Designing a minibinder against a bacterial HD domain-containing protein

This site poses a problem of mixed chemistry: nonpolar side chains lie close to acidic and basic ones, and a binder must cover the former without stranding the charges of the latter. The target is a bacterial HD domain-containing protein, and the binder is a 73-residue minibinder with two helices. All structures and binding effects here are computed predictions; none is a laboratory measurement.

Target: MLKDVPFGKPIAEIIRQHHERMDGSGYPRGLKGDDILPEARVLAVADVIEAMASHRPYRAALGLEQALTEIEKGTGTIYDKSVVEAMVRLIRQKEYALPDGTFKA

Starting binder: MSEIEILRRRYERAFRLLSTAISIAEGLAKHFSEGDSEEDKIMAKIAQEILAVLRKDRRELEEEYEELFGGEQ

Predicted starting complex, target first:
């Protein structure tokens, strides 16, 4: 029976938290600030980038700039300020590239 | 859509999300390692620790995916 998907405990927790918001307005637990795992804070940003940039591979630079605009709007409320600031530098200095998101054969 | 296909898509989405997060952590680690300040050294260490966790999680996800959906050799 393969109906249950038990992600390993650390990954399940990181995924569970990636909709938490720095101001405590997120879900499922309403975790706030430092109560959110650092990995989950990175995943929250990754989710925006994946949503906005990965659907437009021929316009990846445009998608990354749109993702930055969205992330900057939520700095300190939704997203971790340090993660956002570093991500802005990476993209604006062209030090970031979208990964190949497919499983290896 | 079957329950198996729904499960497969959830794994594939998780893999894409982890891969993007790993790319972010790699960029952060590189960025801070190029700085000279004590703060840069601390941030580089934190980024490396995040990266190690994310890489381990992605490897485990890959192994689970192969067990559930692979098996052709």
């Amino acid at each position: 029976m393969l109906k249950d998907v038990p992600f390993g405990k650390p990954i399940a927790e990181i995924i569970r938290q990636h909709h938490e918001r720095m101001d405590g307005s997120g879900y499922p637990r309403g975790l706030k600030g430092d109560d959110i795992l650092p990995e989950a804070r990175v995943l929250a940003v990754a989710d925006v980038i994946e949503a906005m940039a990965s659907h437009r591979p021929y316009r990846a630079a445009l998608g990354l700039e749109q993702a930055l605009t969205e992330i900057e709007k939520g700095t300190g409320t939704i997203y971790d300020k340090s993660v956002v600031e570093a991500m802005v530098r990476l993209i604006r200095q062209k030090e970031y590239a979208l990964p190949d998101g497919t499983f290896k054969a | 859509m079957s329950e198996i296909e729904i499960l497969r898509r959830r794994y594939e989405r998780a893999f894409r999300l982890l891969s993007t997060a790993i790319s972010i952590a790699e960029g952060l680690a590189k960025h801070f390692s190029e700085g000279d300040s004590e703060e840069d050294k601390i941030m580089a260490k934190i980024a490396q620790e995040i990266l190690a966790v994310l890489r381990k999680d992605r490897r485990e996800l890959e192994e689970e995916y192969e067990e559930l959906f692979g098996g052709e050799q």

Each mutant is made from, and compared with, the reference, meaning the best design so far. Changes are always to the binder.

Problem. The first mutant carries E12V and G27D. E12 rests on target F103, and G27 grazes target L90. Is it predicted to bind better or worse?

Solution. Better, by prediction, and it becomes the reference. D27 lies against target A86, R89 and L90 and forms a salt bridge with R89, while V12 only brushes F103. The new charge pair is a plausible cause, though neither change is tested alone.

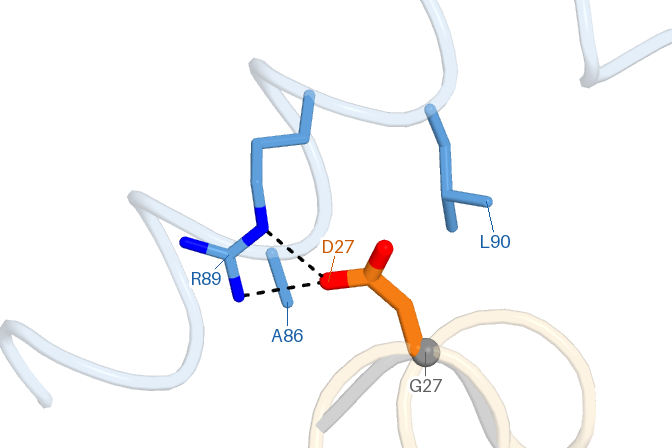
G27D beside target A86, R89 and L90, with the old side chain gray, the new one orange and the target blue. Dashes in these pictures mark polar contacts in a single prediction; only those that persist from model to model count as bonds in the text.

Problem. F15 touches target F103, T20 hydrogen-bonds to target E50 and Y96, and D27 pairs with target R89. Do F15I, T20W and D27L cost any predicted binding?

Solution. Yes, much predicted binding is lost, and no reliable pose emerges. Leucine cannot keep the salt bridge, and tryptophan may be too large for position 20.

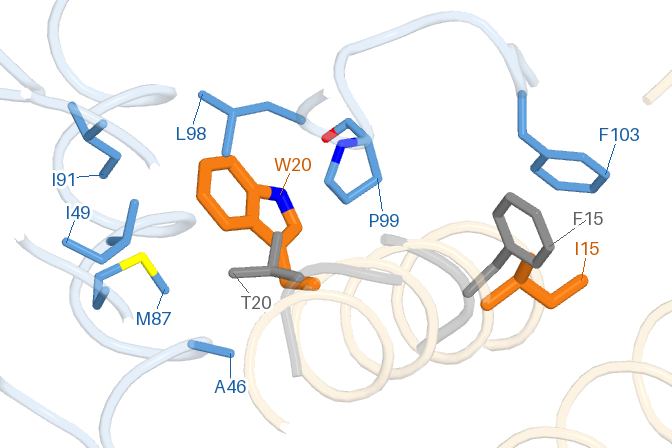
T20W and F15I near target A46, M87, P99 and F103.

Problem. R16 pairs with target E50, I24 sits on target V42, V45, A46 and M87, and I50 covers target P38, E39 and V42. Would one expect the mutant with R16E, I24V and I50L to bind less well than the reference?

Solution. Yes, far weaker binding is predicted, with placement uncertain. E16 would face a like charge, and valine may underfill the nonpolar patch.

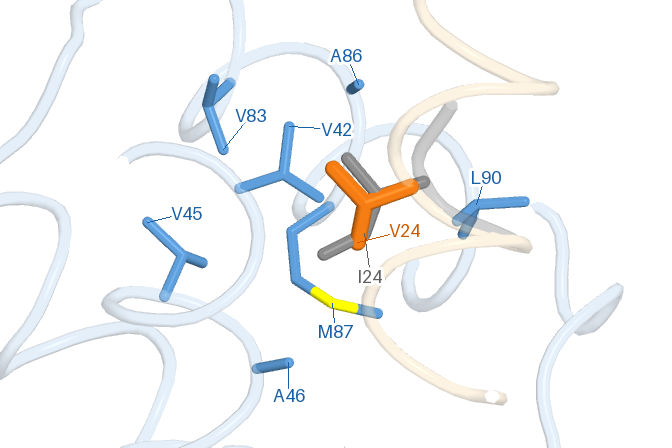
I24V overlaid on the reference pose near target V42, A46 and M87.

Problem. I46 has no steady partner, L54 touches target E39, and E64 hydrogen-bonds to the backbone of target G8. Judge I46M, L54S and E64A together: does computed binding drop?

Solution. Yes, it drops sharply in the prediction, which settles on no pose. Alanine cannot keep that hydrogen bond, and serine may weaken the binder's second helix.

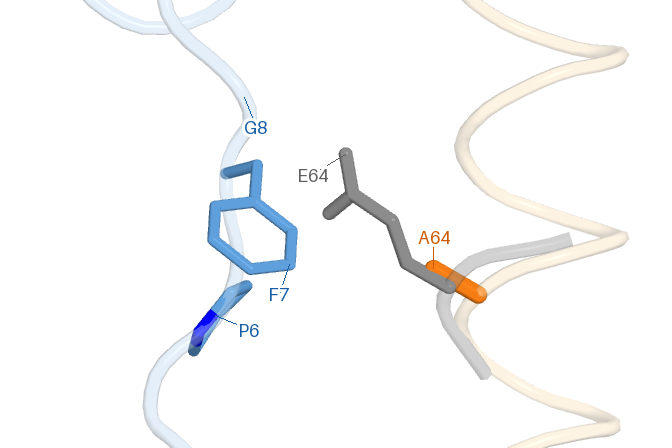
E64A overlaid on the reference pose near target P6, F7 and G8.

Problem. S23 skims target L90 and Y96, L28 lies on target S82 and A86, and E67 has no regular contact. After S23E, L28F and E67F, is the binder expected to hold the target better or worse?

Solution. Much worse, apparently: the prediction cannot place this mutant with confidence. Larger side chains at 23 and 28 may crowd the interface.

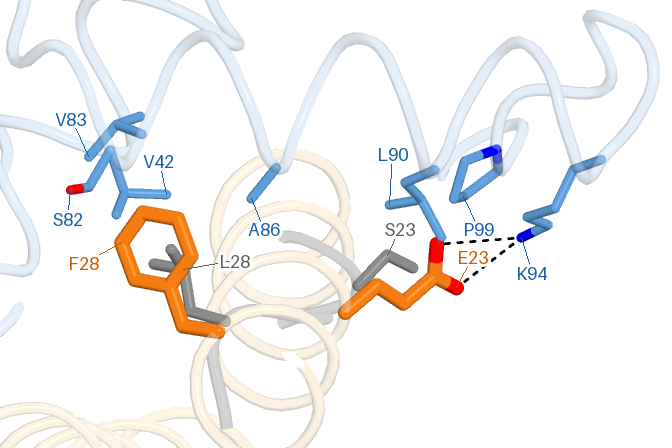
L28F and S23E near target S82, A86, L90 and K94.

Problem. I24 fills the patch around target V42 and M87, L54 meets target E39, and E62 meets target F103. Do I24A, L54K and E62A come at a cost?

Solution. Yes, a large predicted one, leaving no trustworthy pose. Alanine at 24 probably leaves a cavity, as valine may have, although other changes accompany both.

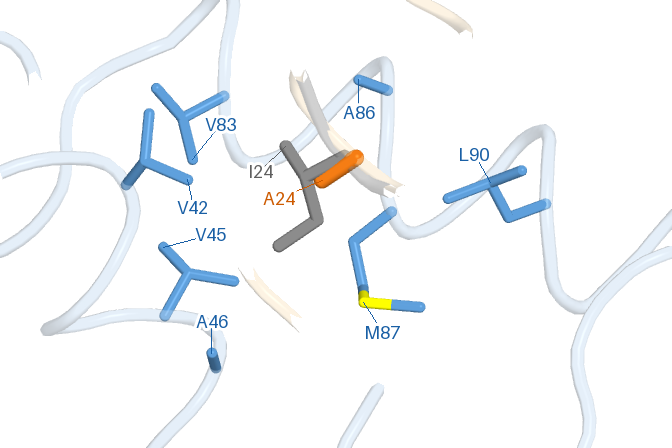
I24A overlaid on the reference pose near target V42, A46 and M87.

Problem. V12 brushes target F103, L28 contacts target S82 and A86, and L61 contacts target I11 and F103. Should V12L, L28W and L61I be expected to weaken binding?

Solution. Yes, far weaker binding is expected, and the complex is poorly defined. As with phenylalanine, a rigid ring at 28 may not fit.

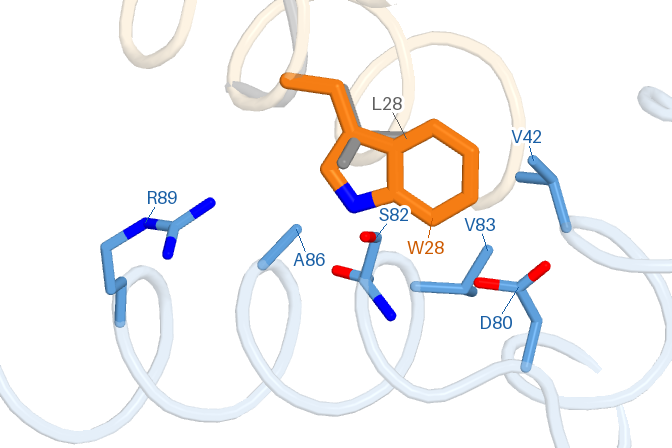
L28W overlaid on the reference pose near target S82, V83 and A86.

Problem. V12 lies at the edge of target F103, while D27 and H31 both engage target R89. Judge V12E, D27E and H31E: does modelled binding fall?

Solution. Yes, predicted binding falls steeply. Yet E27 forms salt bridges with target R89 and K94, E31 pairs with R89, and E12 rests on F103. Binder T20 loses its hydrogen bond to target E50, but the contacts hardly explain so large a fall. Extra salt bridges do not guarantee a gain.

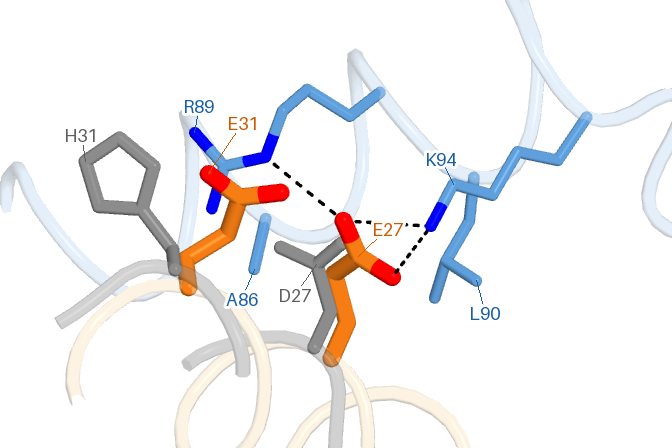
D27E and H31E beside target A86, R89, L90 and K94.

Problem. H31 leans on target R89, and E72 grazes target T102 and F103. Is predicted binding better or worse after H31F and E72D?

Solution. Far worse, the prediction says, with no dependable pose. Phenylalanine keeps a ring but lacks histidine's polar nitrogens, which may matter beside an arginine.

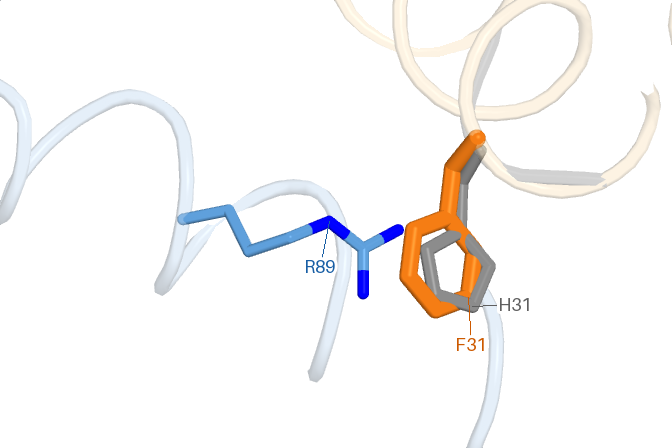
H31F overlaid on the reference pose beside target R89.

Problem. E3 only skims target M1, and H31 sits against target R89. Do E3Q and H31Q cost anything?

Solution. Yes, the modelled loss is large and the placement unresolved. Since E3 contributes little contact, suspicion falls on position 31. Histidine may supply a combination of shape and polarity that glutamate, phenylalanine and glutamine lack.

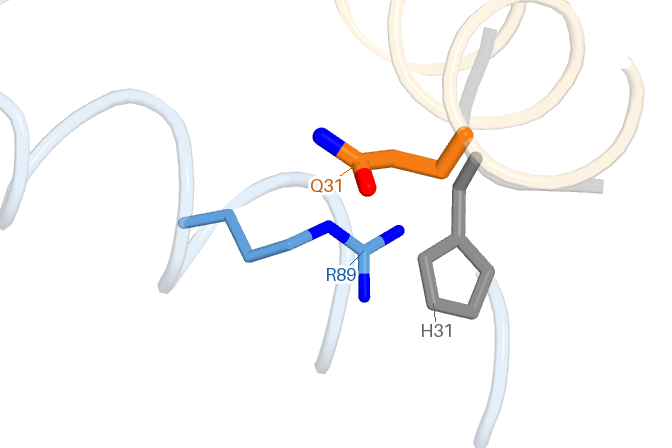
H31Q overlaid on the reference pose beside target R89.

Problem. S19 touches target P99, F32 brushes target S82, and L54 touches target E39. Would one expect poorer binding from S19A, F32W and L54K?

Solution. Yes, much poorer binding is predicted, without a credible pose. Lysine might seem suited to E39, but every mutant replacing L54 fares badly, perhaps because leucine also supports the binder's fold.

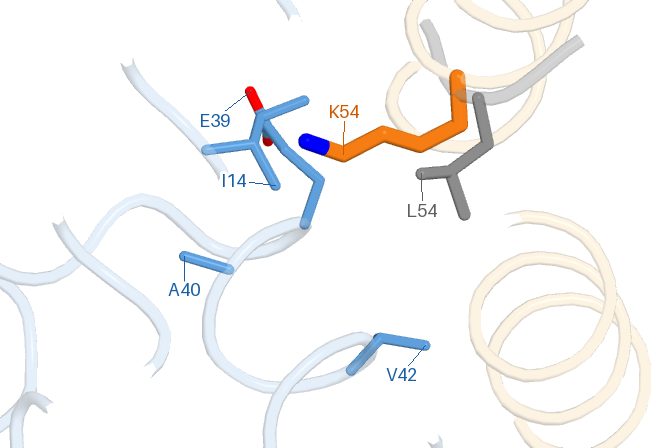
L54K overlaid on the reference pose near target I14, E39 and V42.

Problem. L17 lies on target D47 and E50. T20 touches target A46 and hydrogen-bonds to target E50 and Y96. Judge L17I with T20I: does computed binding drop?

Solution. No, predicted binding climbs, and this becomes the reference. I20 gives up the hydrogen bonds but reaches target M87, L98 and P99. I17 adds target A46, and binder R13 gains a salt bridge with target E50. Filling nonpolar space with a moderate side chain probably outweighs the lost bonds.

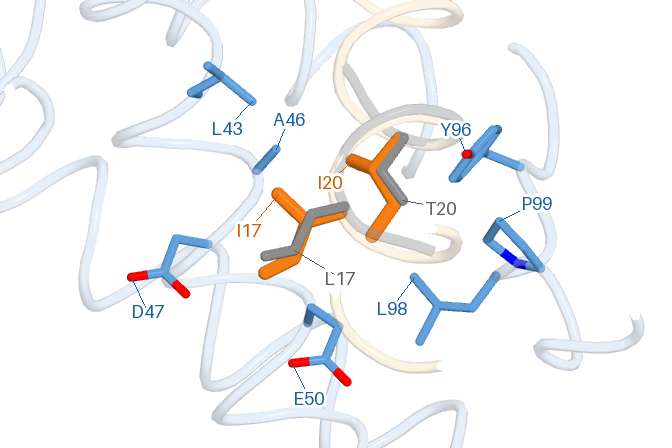
T20I and L17I among target A46, D47, E50, L98 and P99.

Problem. I17 contacts target A46, D47 and E50, S19 contacts target P99, and I46 contacts target P38. Would I17T, S19Q and I46S improve or worsen modelled binding?

Solution. Neither; it is predicted to be similar, so the reference stays. T17 keeps A46 and D47, Q19 keeps P99, and S46 lets go of P38. These positions seem fairly forgiving.

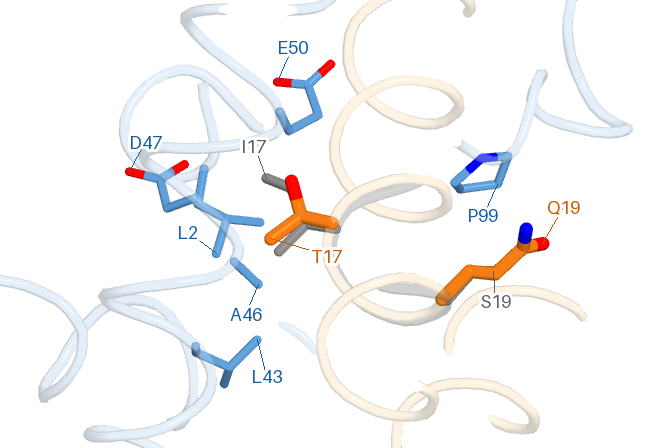
I17T and S19Q near target A46, D47, E50 and P99.

Problem. R16 pairs with target E50 and hydrogen-bonds to the backbone of target P99. E60 has no steady partner, and E62 touches target F103. Do R16E, E60D and E62R cost any predicted binding?

Solution. Yes, a great deal, according to a prediction that finds no convincing pose. Charge reversal at 16 is again a likely contributor, since glutamate would repel E50 and cannot donate the hydrogen bond.

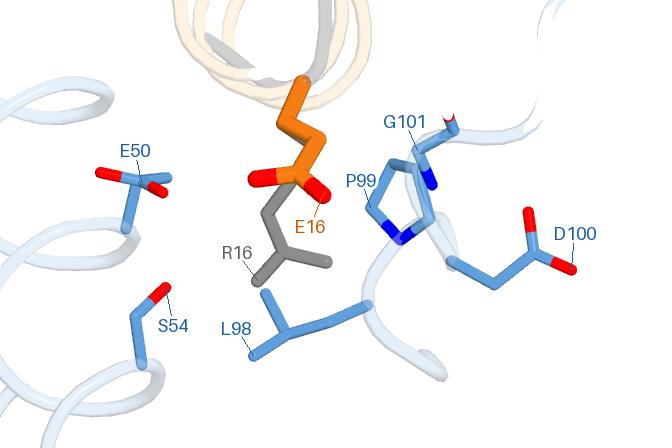
R16E overlaid on the reference pose near target E50, P99 and D100.

Problem. S19 rests on target P99, and L28 on target S82 and A86. Should the mutant with S19A and L28K be expected to bind less well?

Solution. No, comparable binding is expected, and the reference is unchanged. A19 still meets P99, while K28 keeps leucine's partners and hydrogen-bonds to S82. A flexible chain seems to fit where rings may not.

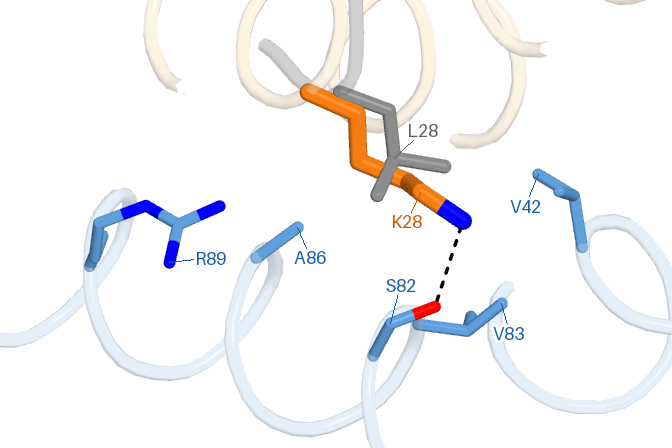
L28K beside target S82, V83 and A86.

Problem. S23 hydrogen-bonds to target Y96, L28 touches target S82 and A86, and V53 touches target E39. Judge S23A, L28K and V53T: does computed binding decline?

Solution. No, it rises in the prediction, and all three changes carry forward. A23 stays against Y96 without the hydrogen bond, K28 bonds to S82 and reaches target V83, and T53 remains on E39. L28K brought no gain alongside S19A, so helix-favoring A23 or the more polar T53 may make the difference.

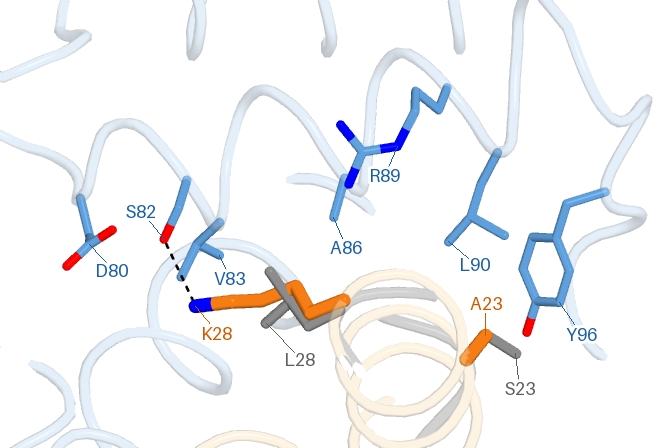
L28K and S23A near target S82, A86, L90 and Y96.

Problem. F15 lies on target F103, R16 pairs with target E50, and S19 meets target P99. Would predicted binding be better or worse with F15E, R16V and S19A?

Solution. Far worse, it appears, and the computed pose is unreliable. S19A was tolerated earlier, which points to the lost aromatic contact, the lost salt bridge, or both.

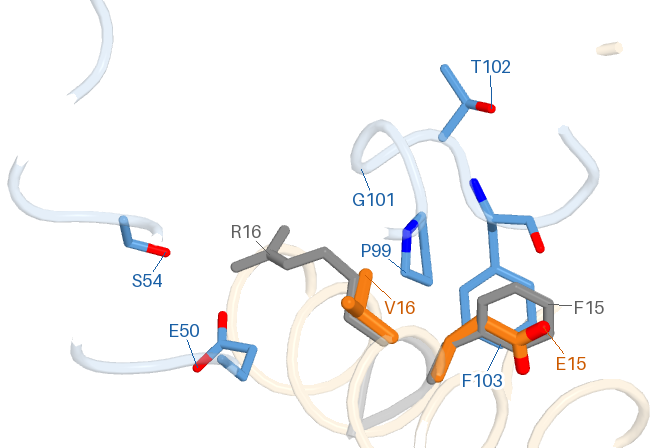
R16V and F15E overlaid on the reference pose near target E50, P99 and F103.

Problem. Binder M1 and I4 make no lasting target contact, and D57 grazes target I14. Do M1P, I4R and D57E carry a cost?

Solution. No, the mutant gains predicted binding and becomes the reference. E57 lies against target I11, perhaps thanks to its extra methylene, and glutamate also suits a helix better than aspartate. P1 and R4 stay clear of the target, so the contacts cannot reveal their share.

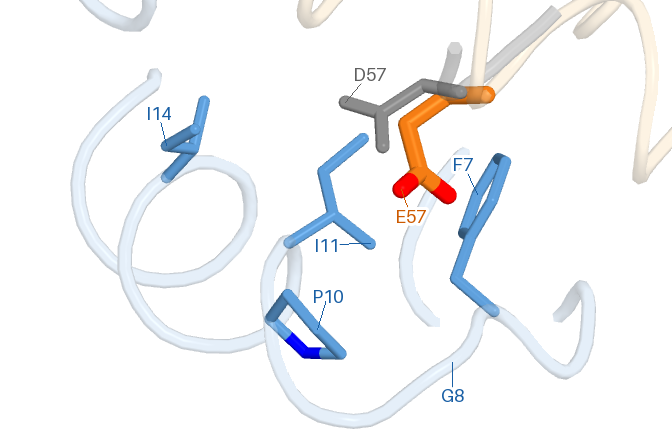
D57E near target F7, I11 and I14.

Problem. F15 sits on target F103, and L18 on target F7. Would one expect the mutant with F15L and L18K to bind less well than the reference?

Solution. Yes, weaker binding is predicted, and the reference stands. L15 keeps F103, but K18 leaves F7 and only skims target E39 and L43, while binder E57 ends up near the like charge of E39. Trading a nonpolar contact for a poorly paired charge probably hurts, though the smaller L15 may contribute.

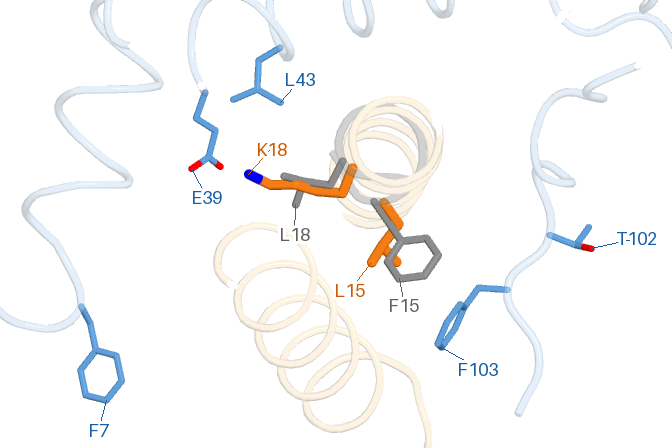
F15L and L18K near target F7, E39, L43 and F103.

The best design overall is the reference reached with M1P, I4R and D57E, which also retains E12V, L17I, T20I, S23A, G27D, L28K and V53T. It is predicted to bind far better than the starting binder, with a confidently modelled interface.

Final binder: PSEREILRRRYVRAFRILSIAIAIAEDKAKHFSEGDSEEDKIMAKIAQEILATLRKERRELEEEYEELFGGEQ

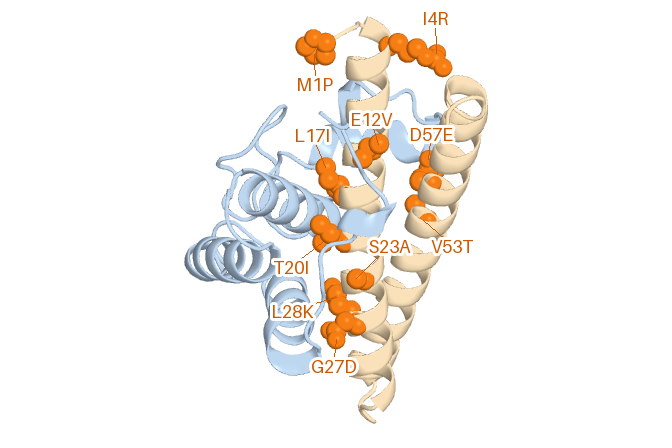
The final complex, with the target pale blue, the binder pale orange and side chains that differ from the start as orange spheres.

The predictions favor a binder whose first helix carries most of the interface. Medium-sized nonpolar side chains suit its center: I20 against target A46, M87 and L98, I24 against target V42 and M87, and L18 against target F7. Nearby, F15 covers target F103 and a small A23 fits against target L90 and Y96.

Around this center, they favor matched charges: R13 toward target D47 and E50, R16 toward E50, and D27 toward target R89 and K94. H31 belongs beside R89, and leucine or lysine at 28 beside target S82. On the second helix, I50, L54 and E57 cover target V42, L43 and I11, respectively. Positions 17, 19 and 46 allow some variation.

The predictions discourage removing the positive charge at 16, shrinking I24, placing large rings at 20 or 28, putting lysine at 18, and replacing H31 or L54. Because changes always come in groups, each of these warnings is an inference.